The target is bacterial serine acetyltransferase.

Target sequence: MYSVDYKRNKGGGHTLRFLRVLRLFQCSKNKIVKFFCKLILRRYRLKYGLEIPAETIIGKGLYLGHAFNITVNDLAVIGDYCNLHKGVVIGRENRGPRKDAPTLGNKVWVGINSAIVGNVIIGDDVLIAPCTYVNCDVPSHSVVFGNPCVIKHRDNATEGYINNINE

Starting minibinder sequence: SSIDMAILARIRAAIPYNKRTLARVRKRLARARKDPSVSKKEVKEIEEEVHMTKMAIPQLKILARGVAH

Predicted starting complex, target first:
Amino acid sequence: MYSVDYKRNKGGGHTLRFLRVLRLFQCSKNKIVKFFCKLILRRYRLKYGLEIPAETIIGKGLYLGHAFNITVNDLAVIGDYCNLHKGVVIGRENRGPRKDAPTLGNKVWVGINSAIVGNVIIGDDVLIAPCTYVNCDVPSHSVVFGNPCVIKHRDNATEGYINNINE
Amino acid sequence: SSIDMAILARIRAAIPYNKRTLARVRKRLARARKDPSVSKKEVKEIEEEVHMTKMAIPQLKILARGVAH
């Protein structure tokens, strides 16, 4: 799993070190190893604002663009080949019909400073423009922008944005 | 930082601890394989513990390298 992340984040410095520890936590069955992984991940939270809990379900090939101040709720589910950029929040709703955290499909590109909040389902091949607030379901093959957000259908919405998908 | 150095020291101490544990669990496995009162399920559980302890050592070395950087 880390090798797929590595190919997408080459030259990433602290990003690659963070992802190595995250994936080691997810693959190791040893309690001592997992304990140290969580301790080290807490250091990344403090130093870079990388608040991505070790238990979070995240598919292969995660890309972290300008990996600072990214917040993901531990109940969130993120598919394969997703891009999360600086300032992104994948957040929980505490009340109402959208209580809990988002589920993202595959090939979801989340632009700088965007927020996806609540128990919403984001499909595959979705481009979320910078500074977008998403609090509703988003079909596959969409471009999403604004606050409140606007959803437009677009085949191959992430073409040119999510590349280098290989194993 | 002094916190990173403390974490590194603990990881480094966990390596020889796991090496000693590995030696102990391997002896336990050898005895269990010879003992007809020990079930195949119990033997398999000990085999998994040996595997997890063996794999922890290179994994801890990876973590120590990352913290030292």

Every structure and every effect on binding that we discuss is predicted by computer rather than measured.

## Variant 1: S1Y

According to the structural model, S1Y decreases binding to the target. Ser1 sits in a loop at the very start of the binder, where it just grazes the target's Arg43. With a bulky tyrosine there, the binder cannot be placed reliably, so we have no new contacts to explain the loss. The starting sequence remains our working design.

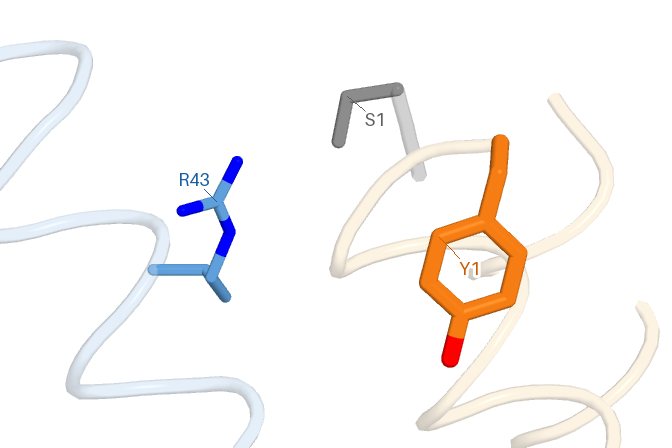
S1Y is laid onto the earlier design's pose, with the old side chain in gray, the new one in orange and the target's Arg43 in blue. Here and below, any dashes link polar atoms that lie close in one sampled model; the text goes by what most predictions agree on, which may be fewer bonds.

## Variant 2: D4E

Compared with the working design, D4E produces looser predicted binding. Asp4, in the binder's first helix, forms a salt bridge with the target's Arg43. Glutamate keeps the charge and adds one carbon, yet the modelled complex becomes uncertain. Perhaps reach matters here as well as charge. We keep Asp4.

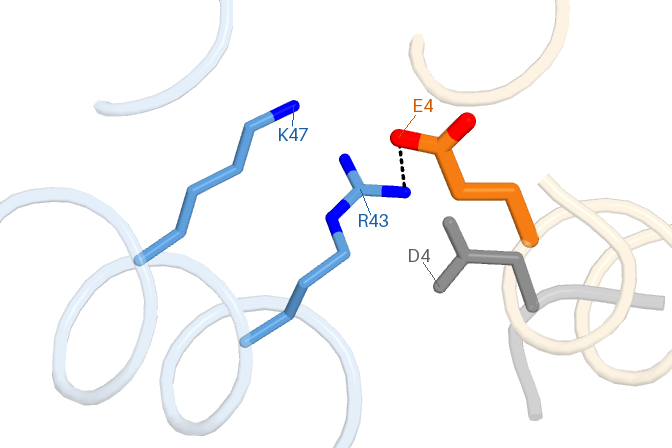
D4E is shown with the target's Arg43 and Lys47.

## Variant 3: M52N

We set M52N against the working design, and its predicted binding is far superior. Met52, in the binder's second helix, rests against the target's Lys29 and makes a backbone hydrogen bond to neighboring Asn30. Asparagine retains only the Lys29 contact, so the contacts don't explain the gain. A short polar side chain may simply suit this polar target loop better than a long, greasy one. We carry M52N forward.

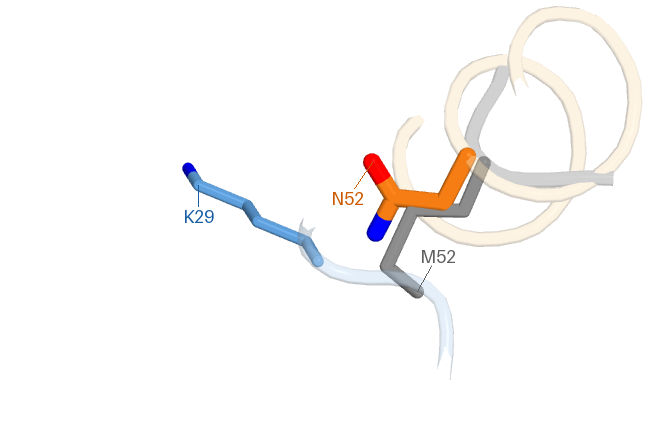
M52N appears beside the target's Lys29.

## Variant 4: I7L and I11R

Together, I7L and I11R are predicted to reduce affinity sharply. In the binder's first helix, Ile7 lies against the target's Leu39 and Arg43, and Ile11 against its Phe36. The variant has no dependable bound structure. Putting a charge against an aromatic, nonpolar patch is a plausible cause, but we can't separate that from the change of shape at position 7. Both isoleucines stay.

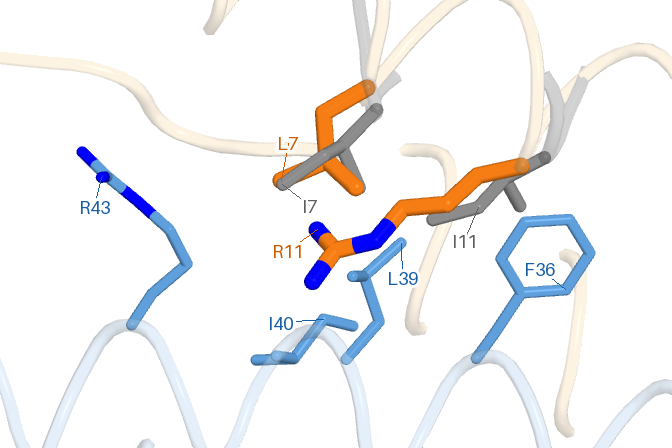
I7L and I11R are overlaid on the earlier pose, with the target's Phe36, Leu39, Ile40 and Arg43.

## Variant 5: R10G

In the model, R10G makes the binder stickier toward the target. Arg10, in the first helix, leans on the target's Phe36, whereas glycine hardly reaches it. The binder's Leu60 loses its contact with that ring too, so the contacts offer no reason for an improvement. One possibility is that shedding a positive charge helps against a target face rich in arginine and lysine. R10G joins the working design.

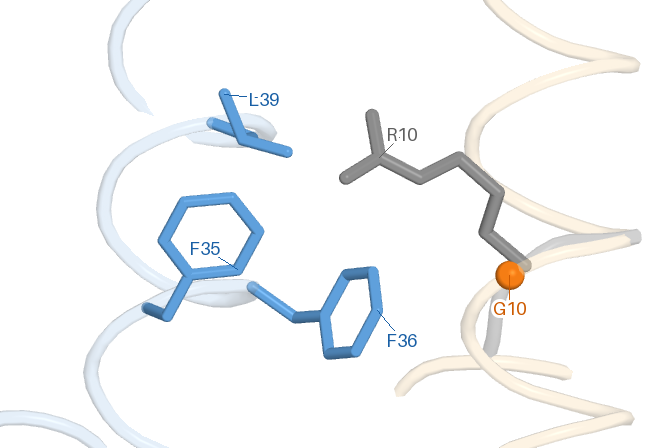
R10G is shown with the target's Phe35, Phe36 and Leu39.

## Variant 6: I11L and Q59E

In the computed complex, the variant with I11L and Q59E binds less favorably than the working design. Notice that the partners don't change. The binder's Leu11 still meets the target's Phe36, and Glu59, like the glutamine before it, touches the target's Leu24 and Val33 and hydrogen-bonds to Ser28. The cost could come from a charge beside nonpolar residues, or from leucine's different branching. We keep neither mutation.

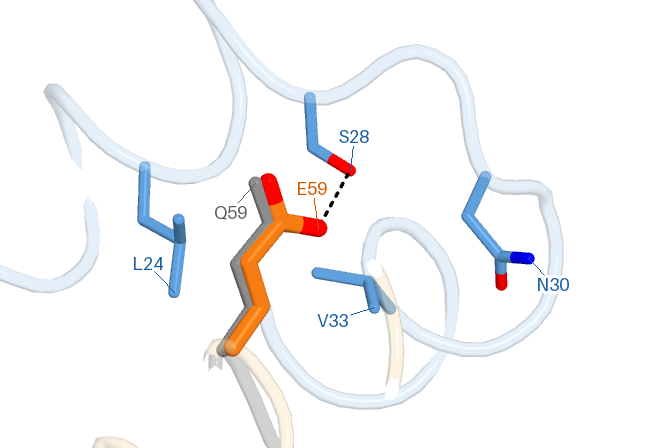
Q59E is shown among the target's Leu24, Ser28, Asn30 and Val33.

## Variant 7: I7S and G10N

According to the model, I7S with G10N greatly decreases binding. Beforehand, the binder's Ile7 covers the target's Leu39 and Arg43, while Gly10 skims its Phe36. Afterward, no trustworthy placement emerges. Small, polar serine would probably give up the isoleucine's hydrophobic packing, although the asparagine may contribute too. The working design is unchanged.

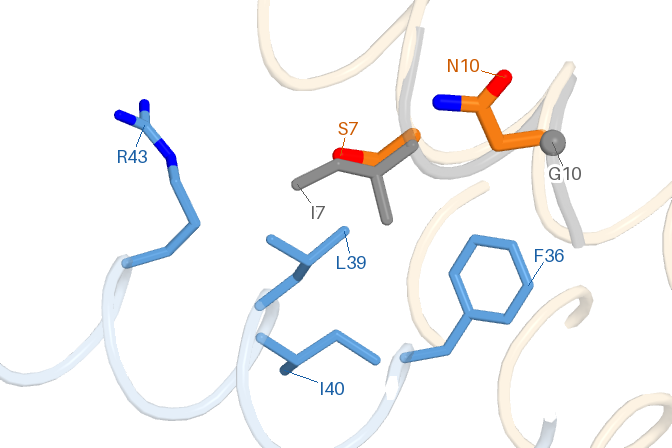
I7S and G10N are laid onto the earlier pose near the target's Phe36, Leu39, Ile40 and Arg43.

## Variant 8: A56I and L63W

Relative to the working design, A56I and L63W produce much looser predicted binding. Both sit in the binder's second helix. Ala56 meets the target's Asn30, and Leu63 nestles among its Val21, Leu24, Phe36, Cys37 and Ile40. Each mutation adds bulk where the surfaces already meet, so crowding is a reasonable guess, though the variant's structure is too uncertain to confirm it. Both are dropped.

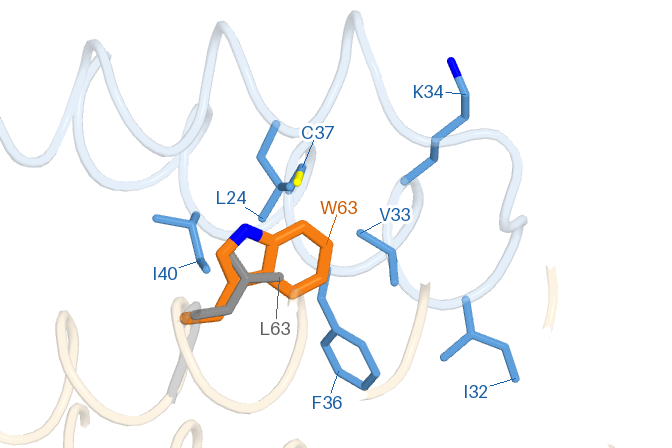
L63W is overlaid on the earlier pose, amid target residues including Leu24, Val33, Phe36, Cys37 and Ile40.

## Variant 9: G66I and H69Q

We set G66I with H69Q against the working design, and the computed binding is superior. Gly66, late in the binder's second helix, only brushes the target's Arg17. Isoleucine there reaches the target's Arg17, Arg20 and Val21. Remember that arginine has a hydrocarbon stem, which a nonpolar side chain can lie along. At the binder's tail, Gln69 preserves histidine's packing and hydrogen bond with Arg17. The added packing is an attractive explanation, but neither mutation is tested alone. We carry both forward.

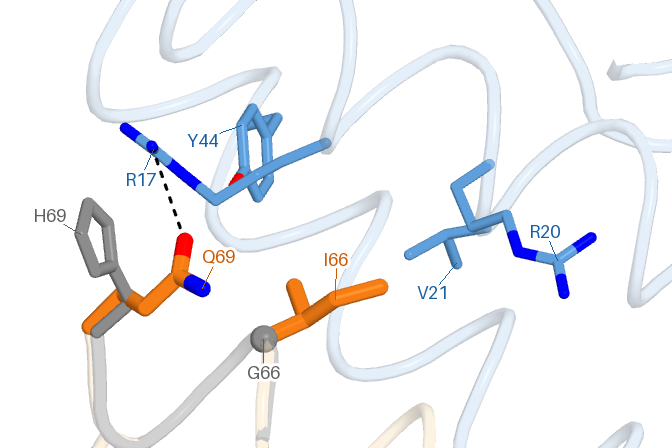
G66I and H69Q appear with the target's Arg17, Arg20, Val21 and Tyr44.

## Variant 10: I3Y and I66F

For the modelled complex, I3Y with I66F is an affinity-reducing change. The binder's Phe66 keeps the isoleucine's partners, but Tyr3 makes no lasting contact where Ile3 rests on the target's Arg43. The binder's Ser1 and Ile7 also let go of Arg43, and its Asp4 loses a salt bridge to the target's Lys47. New packing, of Asp4 against Arg43 and the binder's Leu60 against the target's Ile32, apparently doesn't compensate. Either mutation could be responsible, and we keep neither.

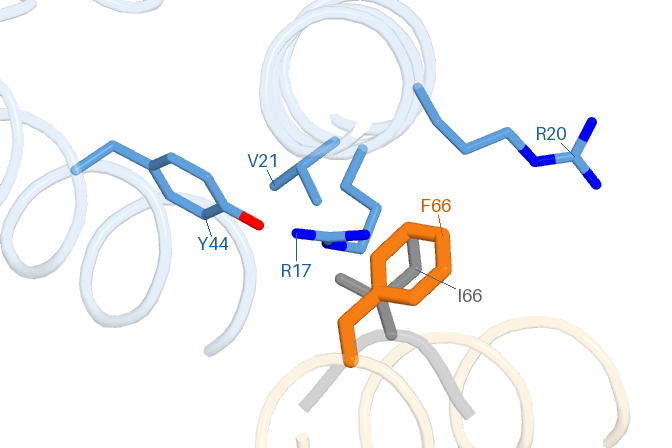
I66F is shown with the target's Arg17, Arg20, Val21 and Tyr44.

## Variant 11: I3F and L63R

I3F and L63R together are expected to render the binder far less sticky. They replace Ile3, which lies on the target's Arg43, and Leu63, which fills the hydrophobic patch around the target's Leu24 and Phe36. The model settles on no convincing arrangement. Burying arginine's charge in that patch would probably be costly, though the phenylalanine's share is unknown. The working design stands.

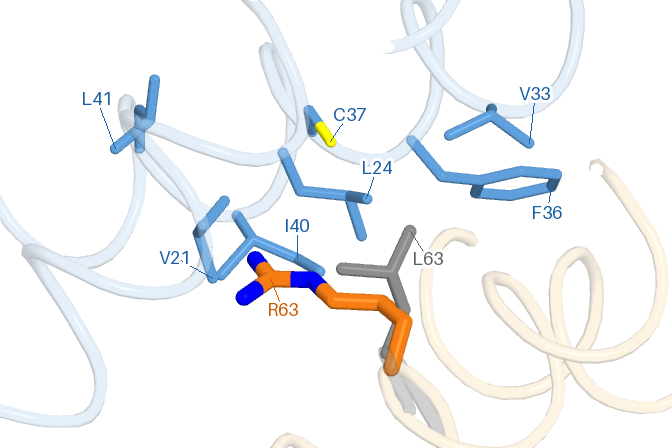
L63R is laid onto the earlier pose, among target residues including Val21, Leu24, Phe36, Cys37 and Ile40.

## Variant 12: N52D

In the computed complex, N52D binds about as favorably as the working design. You might expect the binder's new aspartate to form a salt bridge with the target's Lys29, but it simply rests against it, as asparagine does. This fits a position that accepts a short polar side chain, neutral or acidic. With no clear gain, Asn52 stays.

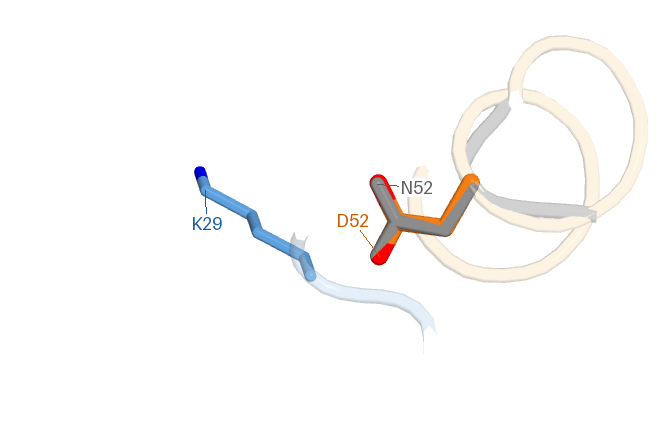
N52D appears beside the target's Lys29.

## Variant 13: S1T and I11K

According to the model, S1T with I11K decreases binding steeply. The binder's Thr1 loses serine's hydrogen bond to the target's Arg43, and Lys11 scarcely reaches the target's Phe36. Between them, Ile3 and Ile7 come off Arg43, and Asp4 loses its bridge to the target's Lys47. The second helix gains a little, with Leu60 meeting Phe36 and Val67 making a backbone hydrogen bond to Arg43. The pair seems to loosen the first helix, and we discard it.

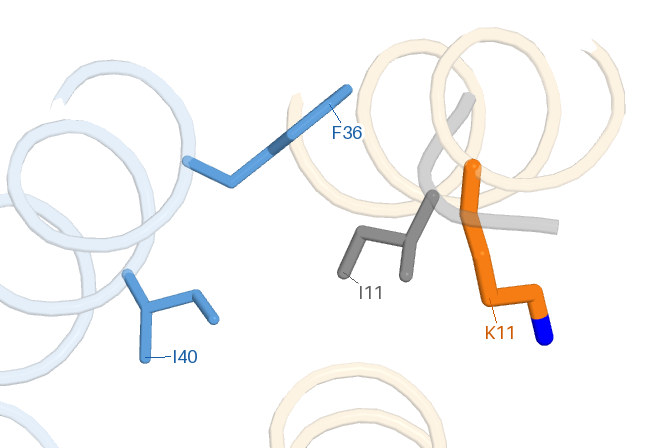
I11K is shown with the target's Phe36 and Ile40.

## Variant 14: I62D

Compared with the working design, I62D produces roughly equivalent predicted binding. Ile62, in the binder's second helix, lies along the target's Arg20, and aspartate forms a salt bridge with it instead. The new attraction may just offset the lost packing and the cost of pulling water away from two charges. We keep Ile62.

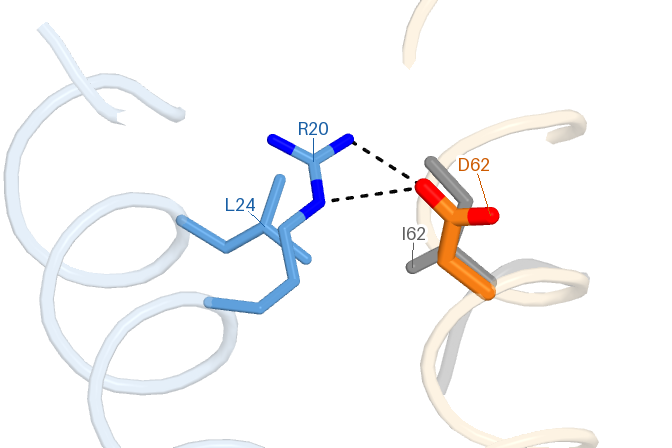
I62D appears with the target's Arg20 and Leu24.

## Variant 15: I11Y and A56H

We set I11Y with A56H against the working design, and its predicted binding is far inferior. Rings replace the binder's Ile11, next to the target's Phe36, and its Ala56, next to the target's Asn30. Either ring might be too large for its space, but without a reliable structure we can't say which. Neither is carried forward.

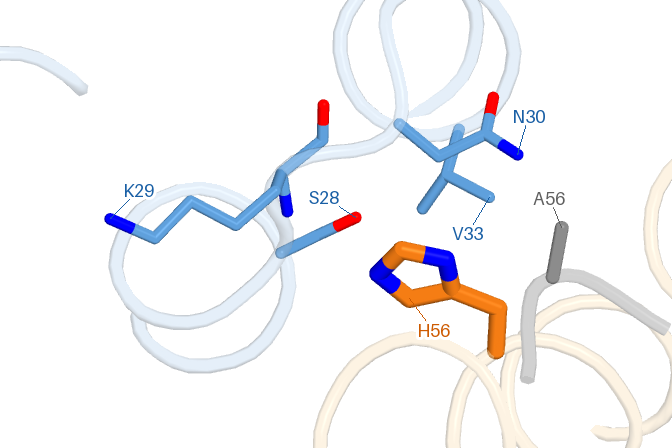
A56H is shown with the target's Ser28, Lys29, Asn30 and Val33.

## Variant 16: I7L and L63F

For the modelled complex, I7L with L63F is a strongly affinity-reducing change. The binder's Leu7 keeps the target's Leu39 but trades Arg43 for Phe36, while Phe63 trades the target's Val21 for Val33. The binder's Ala14 and Leu60 gain nonpolar contacts, yet its Ser1 and Ile3 release Arg43, and its Asp4 releases the target's Lys47. Extra packing in the middle apparently cannot make up for a disturbed fit elsewhere. We can't apportion the blame, and both mutations go.

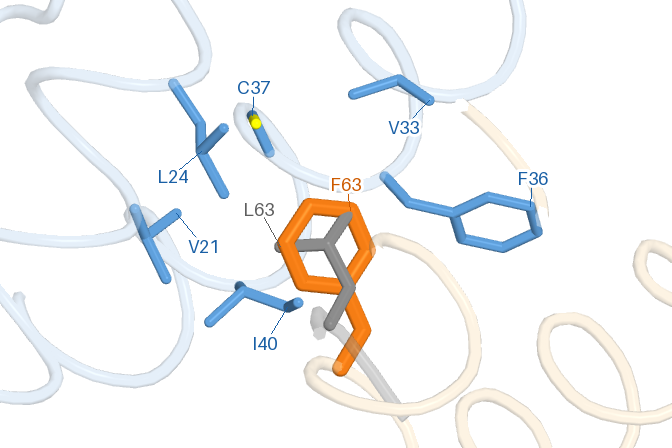
L63F is shown among the target's Val21, Leu24, Val33, Phe36, Cys37 and Ile40.

## Variant 17: A56V

In the prediction, A56V leaves the binder less sticky toward the target. Valine touches the target's Asn30 just as alanine does, so its extra bulk brings no new partner. Here position 56 changes alone, and the result suggests little room beside this target loop, consistent with the pairs containing isoleucine and histidine. Ala56 stays.

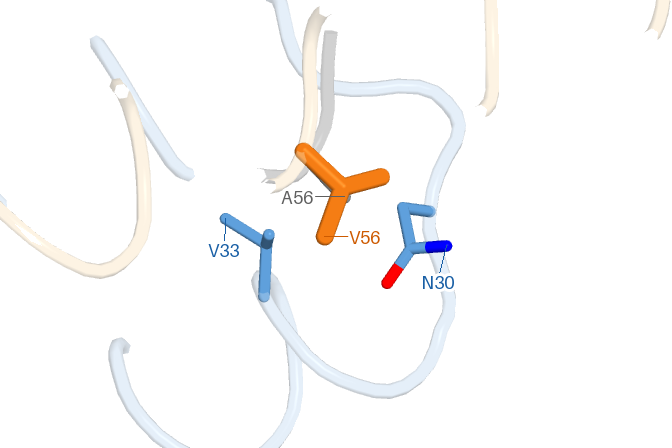
A56V appears with the target's Asn30 and Val33.

## What this target wants

The best design in the series carries R10G, M52N, G66I and H69Q. Its interface is modelled with confidence, and its predicted binding is far better than that of the starting design.

Final sequence: SSIDMAILAGIRAAIPYNKRTLARVRKRLARARKDPSVSKKEVKEIEEEVHNTKMAIPQLKILARIVAQ

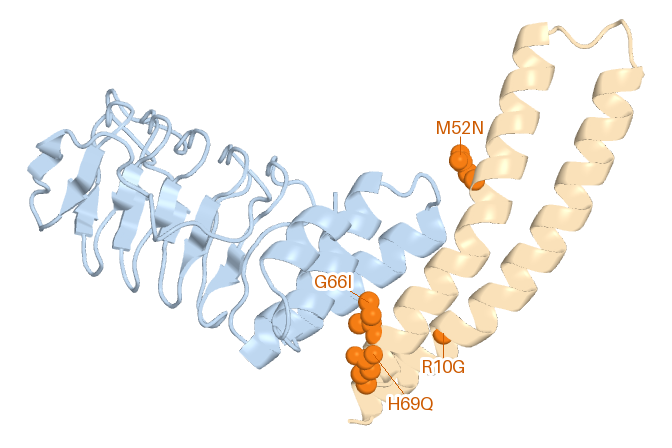
The whole final complex shows the target in pale blue and the binder in pale orange, with side chains that differ from the start as orange spheres.

So what do the predictions favor? At the center, they favor medium-sized aliphatic side chains. The binder's Leu63 sits in the target's hydrophobic patch, flanked by Leu60 and Val67, while its Ile7 and Ile11 cover the target's Leu39 and Phe36. Every variant that alters binder position 7, 11 or 63 fares worse, though always with two mutations at once, so the warning against charges and rings there is an inference.

At one end, the predictions favor keeping the binder's Ser1, Ile3 and Asp4 around the target's Arg43 and Lys47, where even glutamate is a poorer substitute for aspartate. At the other, they favor the binder's Ile66 and Gln69 as a pair beside the target's Arg17. Binder position 62 can meet the target's Arg20 with either packing or a salt bridge.

Along the target loop from Ser28 to Asn30, the favored binder has a short polar residue at 52, a small alanine at 56 and, less certainly, a neutral glutamine at 59. Glycine is preferred to arginine at binder position 10. Finally, the predictions argue against adding bulk where the surfaces already meet, and against gaining central contacts at the expense of the first helix's hold on the target's Arg43.